Recognition of the UPF0225 protein XC_4246 by a nanobody

The target was the UPF0225 protein XC_4246 of Xanthomonas campestris pv. campestris: MSPSTPTDPCPCGRAAGYAQCCGQYHAGAAAPDAETLMRARYSAYVRRNVDYLLASWHPSTRPAELALDEGGRTTWLGLNVQRAIATGADTAEVVFLARYRIGGGSAVRMTEHSRFVREDGHWYYLDAR

The starting binder was a 121-residue nanobody, numbered here sequentially: EVKLVESGGGLVQPGGSLRLSCAASGRTSSIYNIGWYRQTPGKQRDLVAGIFLNLLTYYGDSVKGRFTISRDNTKNTVYLQMNSLKPEDTAVYYCAAKASDSEDEPSETYWGQGTQVTVSS

Here is the predicted structure of the unmutated complex.
């Protein structure tokens, strides 16, 4: 009846505190698979960790500049990973649904189909289909 | 559905400036990513600039420092200010938006018709 909730729950929705979940990847650990990288990138959006977003972006598709919009506030409401698909030994795709709200507005959702590649033991985000 | 209409393209000399506009209509509240891509004949579309929610702006490498993307939410319009234009900026510029859709389907990408930018003396 009284489930234990981590003091700082990871935004990605896995049952762990941020530090023991996506926080380790934000601190430099390599994500073991594309789904974990996608979850770590979601958590980086929630925590406004631009450095992680750029570092985890494949150089071939990485924007040269990425800046926060300090005037607006996006509130993330949850993440649901629908599918994680190996498309090759070092390639994968993840389909996920994220829910969010802008300001005091209504909850909305986005569903993305993202591609990922692994190079030199590290997974990178490529783009969304 | 979302509809996108670009305007502001044209012929300009090197070093000049242009401002592109992308007017969005339809389900505009469902747009979570909107931006600009460009394409030259025989090539794939390349990222120019984009806005993710009201959270992040981002730019392609070839336009860094020269182009600025901005948004007027009251008019559902996204702008691309292009300064210090070079002949290699010659392309068709497309506005593109990703919009949230039904719970069971991936979001759709909507494209405008494109507007030609030609940088030539």

The site had two adjoining parts. The binder's CDR2 loop made backbone hydrogen bonds along the target from Ala64 to Asp69 and laid hydrophobic side chains against target Tyr45, Trp76 and Tyr100. CDR1 and CDR3 met the target strand running from Arg109 to Glu112. All structures and outcomes were computed rather than measured, so each binding effect is a prediction.

The first variant carried S100V in CDR3, where the serine had hydrogen-bonded to the backbone of target Arg109. Introducing it gave far looser predicted binding, and the starting design remained the running best. Valine rested against target Arg109 and Met110, but these nonpolar contacts were probably a poor substitute for the hydroxyl's bond.

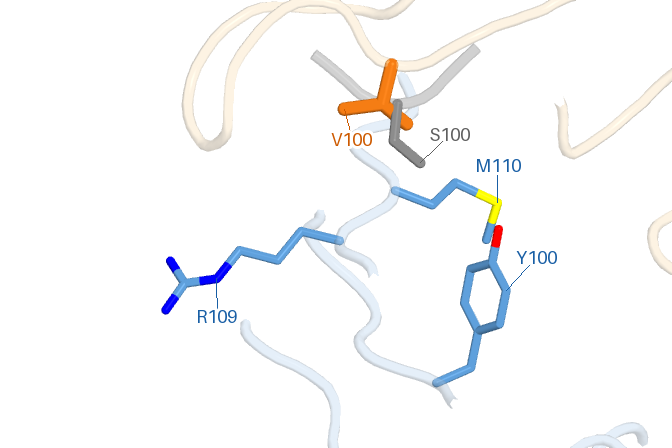
S100V beside target Tyr100, Arg109 and Met110, with the old side chain gray, the new one orange and target residues blue. Each close-up shows one of several predicted models, with close polar atoms joined by dashes; a bond that most other predictions lack is treated as absent in the text.

N54G removed a CDR2 side chain that had touched target Gly72 and hydrogen-bonded to target Thr74. The variant's predicted affinity came out slightly ahead, and it became the running best. Glycine bonded to the same threonine through its backbone, and the backbone of binder Leu53 gained a bond to target Tyr100, although some packing on target Tyr45 and Trp76 was lost. Glycine's flexibility may have let the turn present its main chain more favorably.

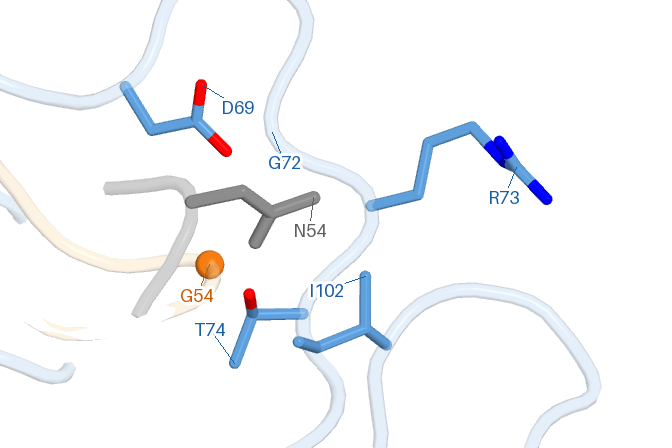
N54G with target Gly72, Arg73 and Thr74.

T57L altered a CDR2 residue whose backbone paired with that of target Ala67. Relative to the running best, it greatly weakened the modeled association and was dropped. Leucine kept the pairing and reached target Asp69, while binder Tyr32 lost its bonds to target Thr111 and Glu112. A beta-branched threonine may suit the extended backbone better, though the local contacts did not explain the distant losses.

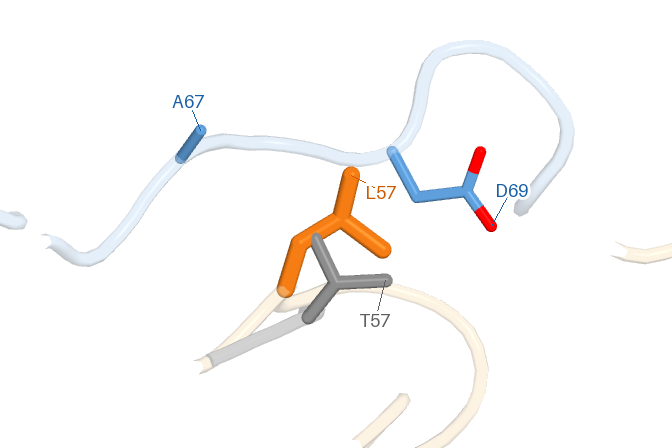
T57L with target Ala67 and Asp69.

In CDR1, Y32Q replaced a tyrosine that lay against target Met110 and Glu112 and hydrogen-bonded to that glutamate and the backbone of target Thr111. For this variant, the computed strength of binding shrank sharply, and tyrosine was retained. No reliable bound arrangement emerged. Glutamine presumably could not match the ring's combination of broad surface and polar reach.

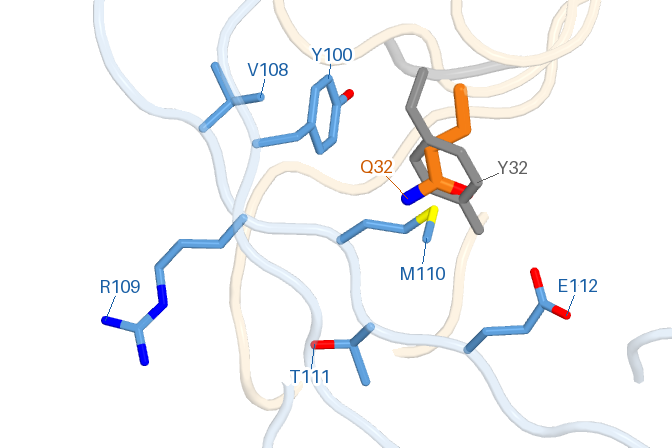
Y32Q with target Met110, Thr111 and Glu112.

Binder Tyr58, in CDR2, leaned on target Pro63. The mutation modeled here was Y58V, and it appeared to impair binding severely, so it was set aside. The complex could not be placed with confidence. Aromatic rings often stack well on proline, and valine may have been too short to cover it.

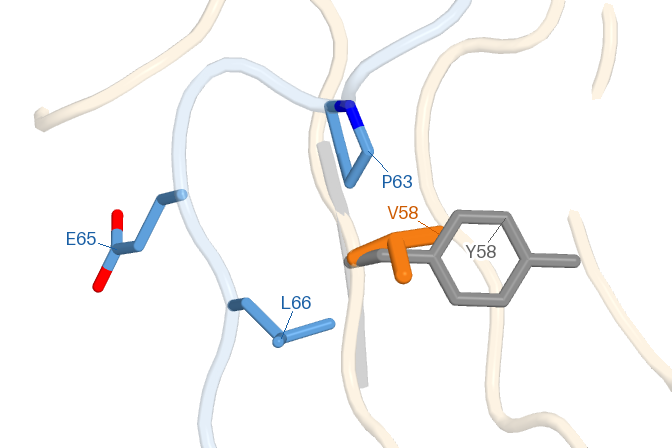
Y58V with target Pro63, Glu65 and Leu66.

S100Y returned to binder Ser100, which now nestled against target Arg109 and Thr111, bonding to the backbone and side chain of each. Introducing tyrosine gave far looser predicted binding, and the running best stood. There was no trustworthy structure to inspect, but a large ring seemed unlikely to fit where serine had approached the strand so closely.

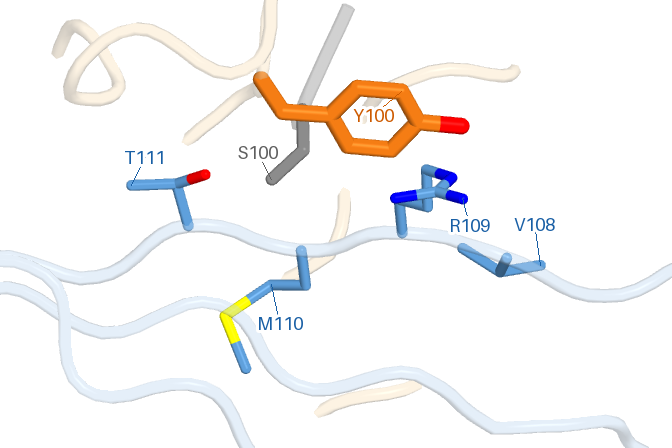
S100Y with target Val108, Arg109, Met110 and Thr111.

S100V then replaced the same serine, this time alongside the binder's Gly54. Set against the running best, its predicted affinity came out far behind, and serine stayed. Valine only grazed target Arg109 and Thr111, and binder Glu103 and Glu105 lost their respective backbone bonds to target Gln82 and Thr111. The serine's hydroxyl therefore seemed to help seat the surrounding loop.

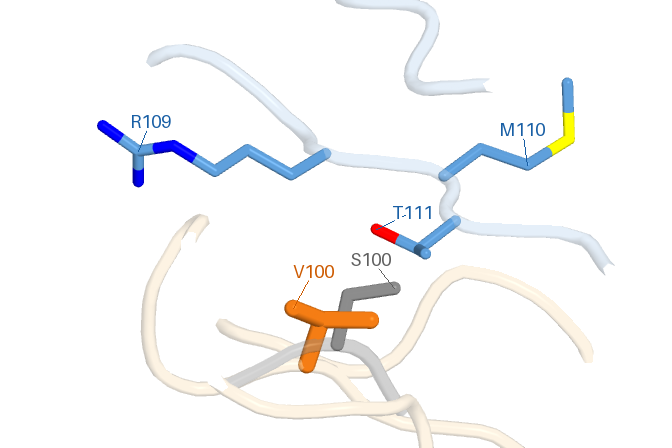
S100V with target Arg109, Met110 and Thr111.

E103D shortened a CDR3 glutamate that touched target Leu97 and Arg109 and bonded through its backbone to target Gln82. The mutation slightly strengthened the modeled association and was carried forward with N54G. Aspartate preserved the leucine contact and the backbone bond while forming a salt bridge with target Arg109. The shorter chain probably placed the same charge in a better position.

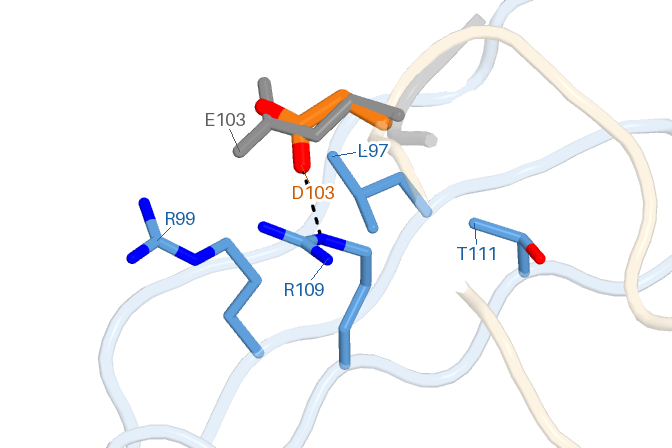
E103D with target Leu97, Arg99, Arg109 and Thr111.

G54H put a side chain back into the CDR2 turn, where the glycine backbone bonded to target Thr74. The expected strength of binding shrank, and glycine was kept. Histidine touched target Ile102, but the threonine bond disappeared, as did the bond from binder Leu53 to target Tyr100. As with asparagine, a side chain here seemed to hinder the backbone arrangement that glycine allowed.

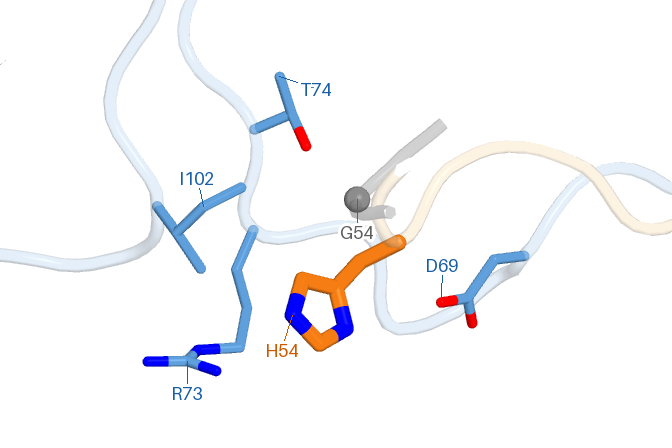
G54H with target Arg73, Thr74 and Ile102.

Y58F took the hydroxyl from binder Tyr58, which at this stage contacted target Pro63 and Leu66. When modeled, it appeared to impair binding and was not adopted. Phenylalanine held the proline but lost the leucine, and binder Arg71 and Lys75 came near the similarly charged target Arg73. Together with Y58V, this suggested that the ring supplied packing while the hydroxyl influenced positioning, although no hydrogen bond to the target accounted for its role.

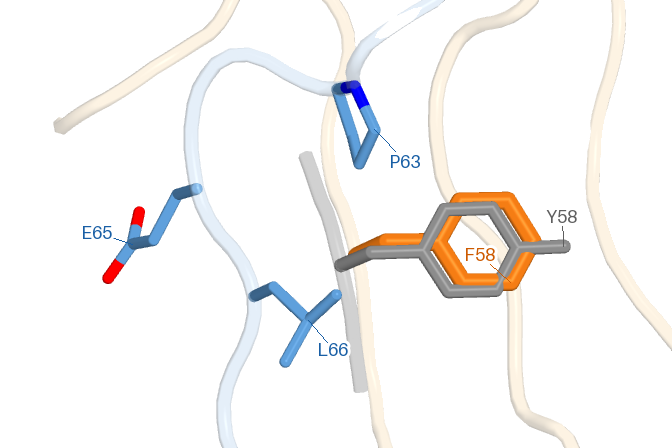
Y58F with target Pro63, Glu65 and Leu66.

Y59N changed the next CDR2 tyrosine, which rested on target Glu65 and paired with the backbone of target Ala64 and Glu65. Introducing it left predicted binding about steady, and the running best was unchanged. The binder shifted, leaving asparagine only brushing target Arg62, Pro63 and Ala64. New contacts, including binder Ser30 and Tyr32 with target Tyr100, may have offset the backbone bonds lost along CDR2.

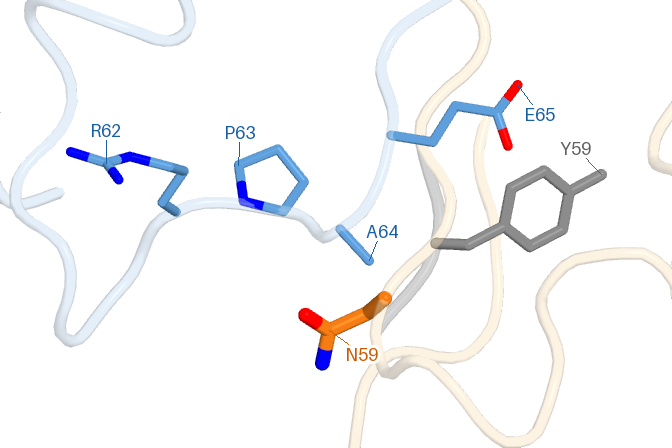
Y59N with target Arg62, Pro63, Ala64 and Glu65.

S100E placed an acid in CDR3, where the serine touched and hydrogen-bonded to target Arg109 and Thr111. The variant's predicted affinity, set against the running best, came out far behind, and the mutation was dropped. No dependable complex emerged. Glutamate was probably too long for this close approach, and its carboxylate could not donate hydrogen bonds as the serine's hydroxyl could.

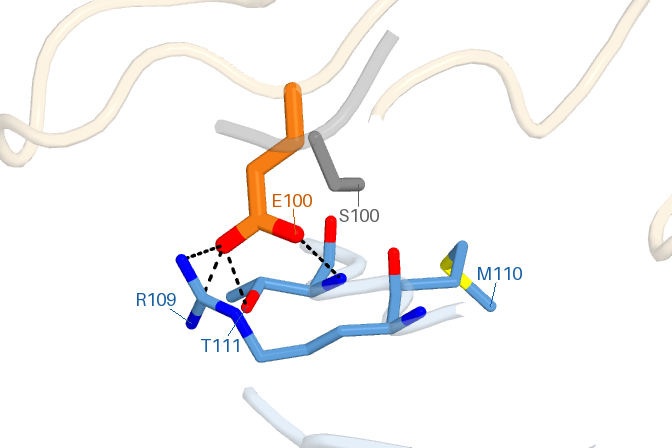
S100E with target Arg109, Met110 and Thr111.

S30D added a negative charge in CDR1, where serine had made only glancing contact with target Arg109. Relative to the running best, it did not appreciably alter the computed association and was not carried forward. Aspartate likewise scarcely reached the arginine, and probably sat too far out to form a useful salt bridge.

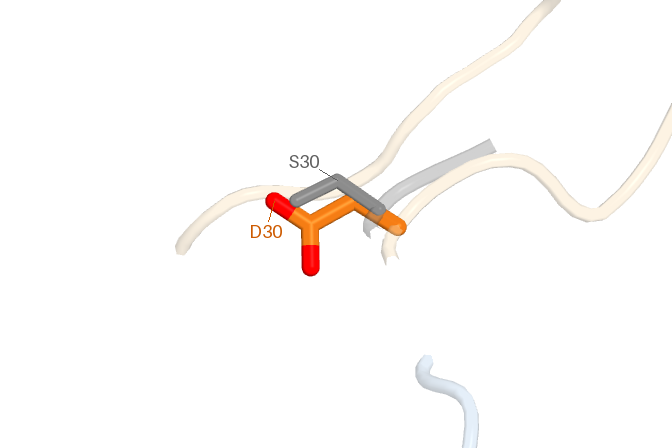
S30D, with no target residue near enough to be drawn.

L55V trimmed a CDR2 leucine that lay against target Trp76 and Tyr100 and paired with the backbone of target Asp69. For this variant, the predicted strength of binding grew, making it the running best. Valine kept those contacts and added target Tyr45, while binder Phe52 gained packing on target Tyr45 and Tyr100. The compact side chain apparently let the loop settle more snugly into the aromatic patch.

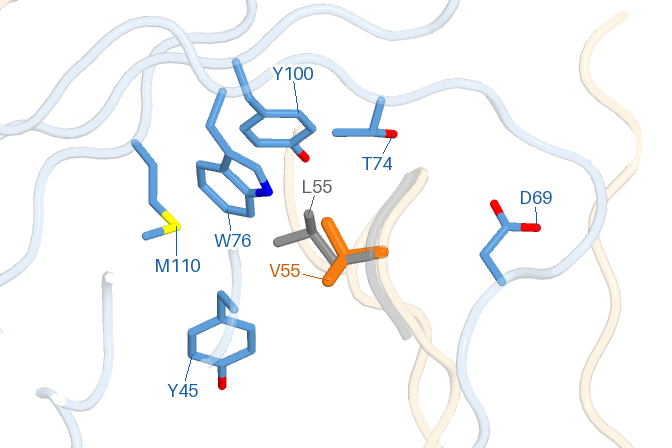
L55V with target Tyr45, Asp69, Trp76 and Tyr100.

V55F enlarged that valine amid target Tyr45, Trp76 and Tyr100. In the model it appeared to impair binding greatly, and valine was retained. Phenylalanine kept the tryptophan contact and the backbone pairing but traded the tyrosines for target Arg48, Leu68 and Thr74. Binder Phe52 also lost its packing on target Tyr100, and binder Leu53 its backbone bond to that residue. The order of valine, leucine and phenylalanine suggested that added bulk displaced the loop.

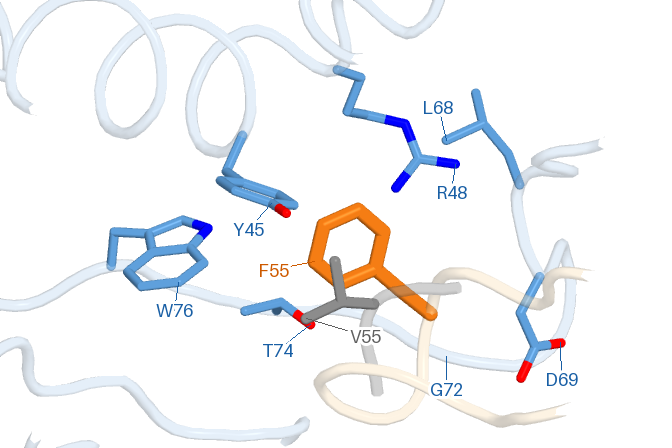
V55F with target Arg48, Leu68, Thr74 and Trp76.

The best design overall combined N54G/L55V/E103D and was predicted to bind far better than the start, with a confidently modeled interface: EVKLVESGGGLVQPGGSLRLSCAASGRTSSIYNIGWYRQTPGKQRDLVAGIFLGVLTYYGDSVKGRFTISRDNTKNTVYLQMNSLKPEDTAVYYCAAKASDSDDEPSETYWGQGTQVTVSS

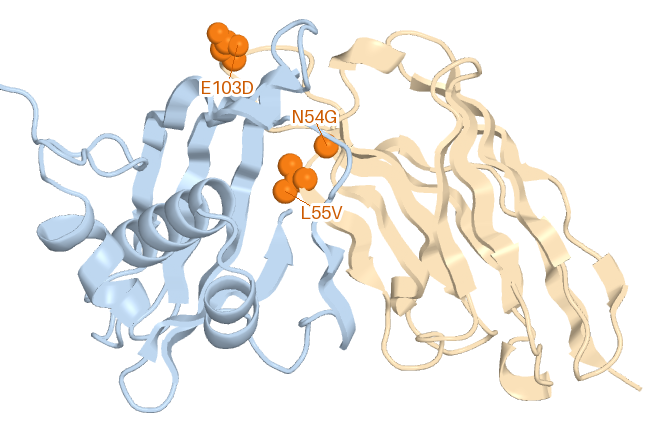
The final complex, with the target pale blue, the binder pale orange and side chains that differ from the start as orange spheres.

The predictions favored a binder that brought its backbone close to the target's strands. In CDR2, this meant glycine at 54, a compact hydrophobic valine at 55 beside binder Phe52 in the target's aromatic patch, threonine at 57, and a complete tyrosine at 58 over target Pro63 and Leu66. Along target Arg109 to Glu112, they favored binder Tyr32 for packing and hydrogen bonding, the small hydroxyl side chain of binder Ser100, and a short acid at binder position 103, which formed salt bridges with target Arg99 and Arg109 in the final model.

Binder positions 30 and 59 tolerated the mutations tried, without predicted gain. The models disfavored bulk at 54 and 55, leucine at 57, loss of the tyrosine at 32 or 58, and the larger side chains tried at 100.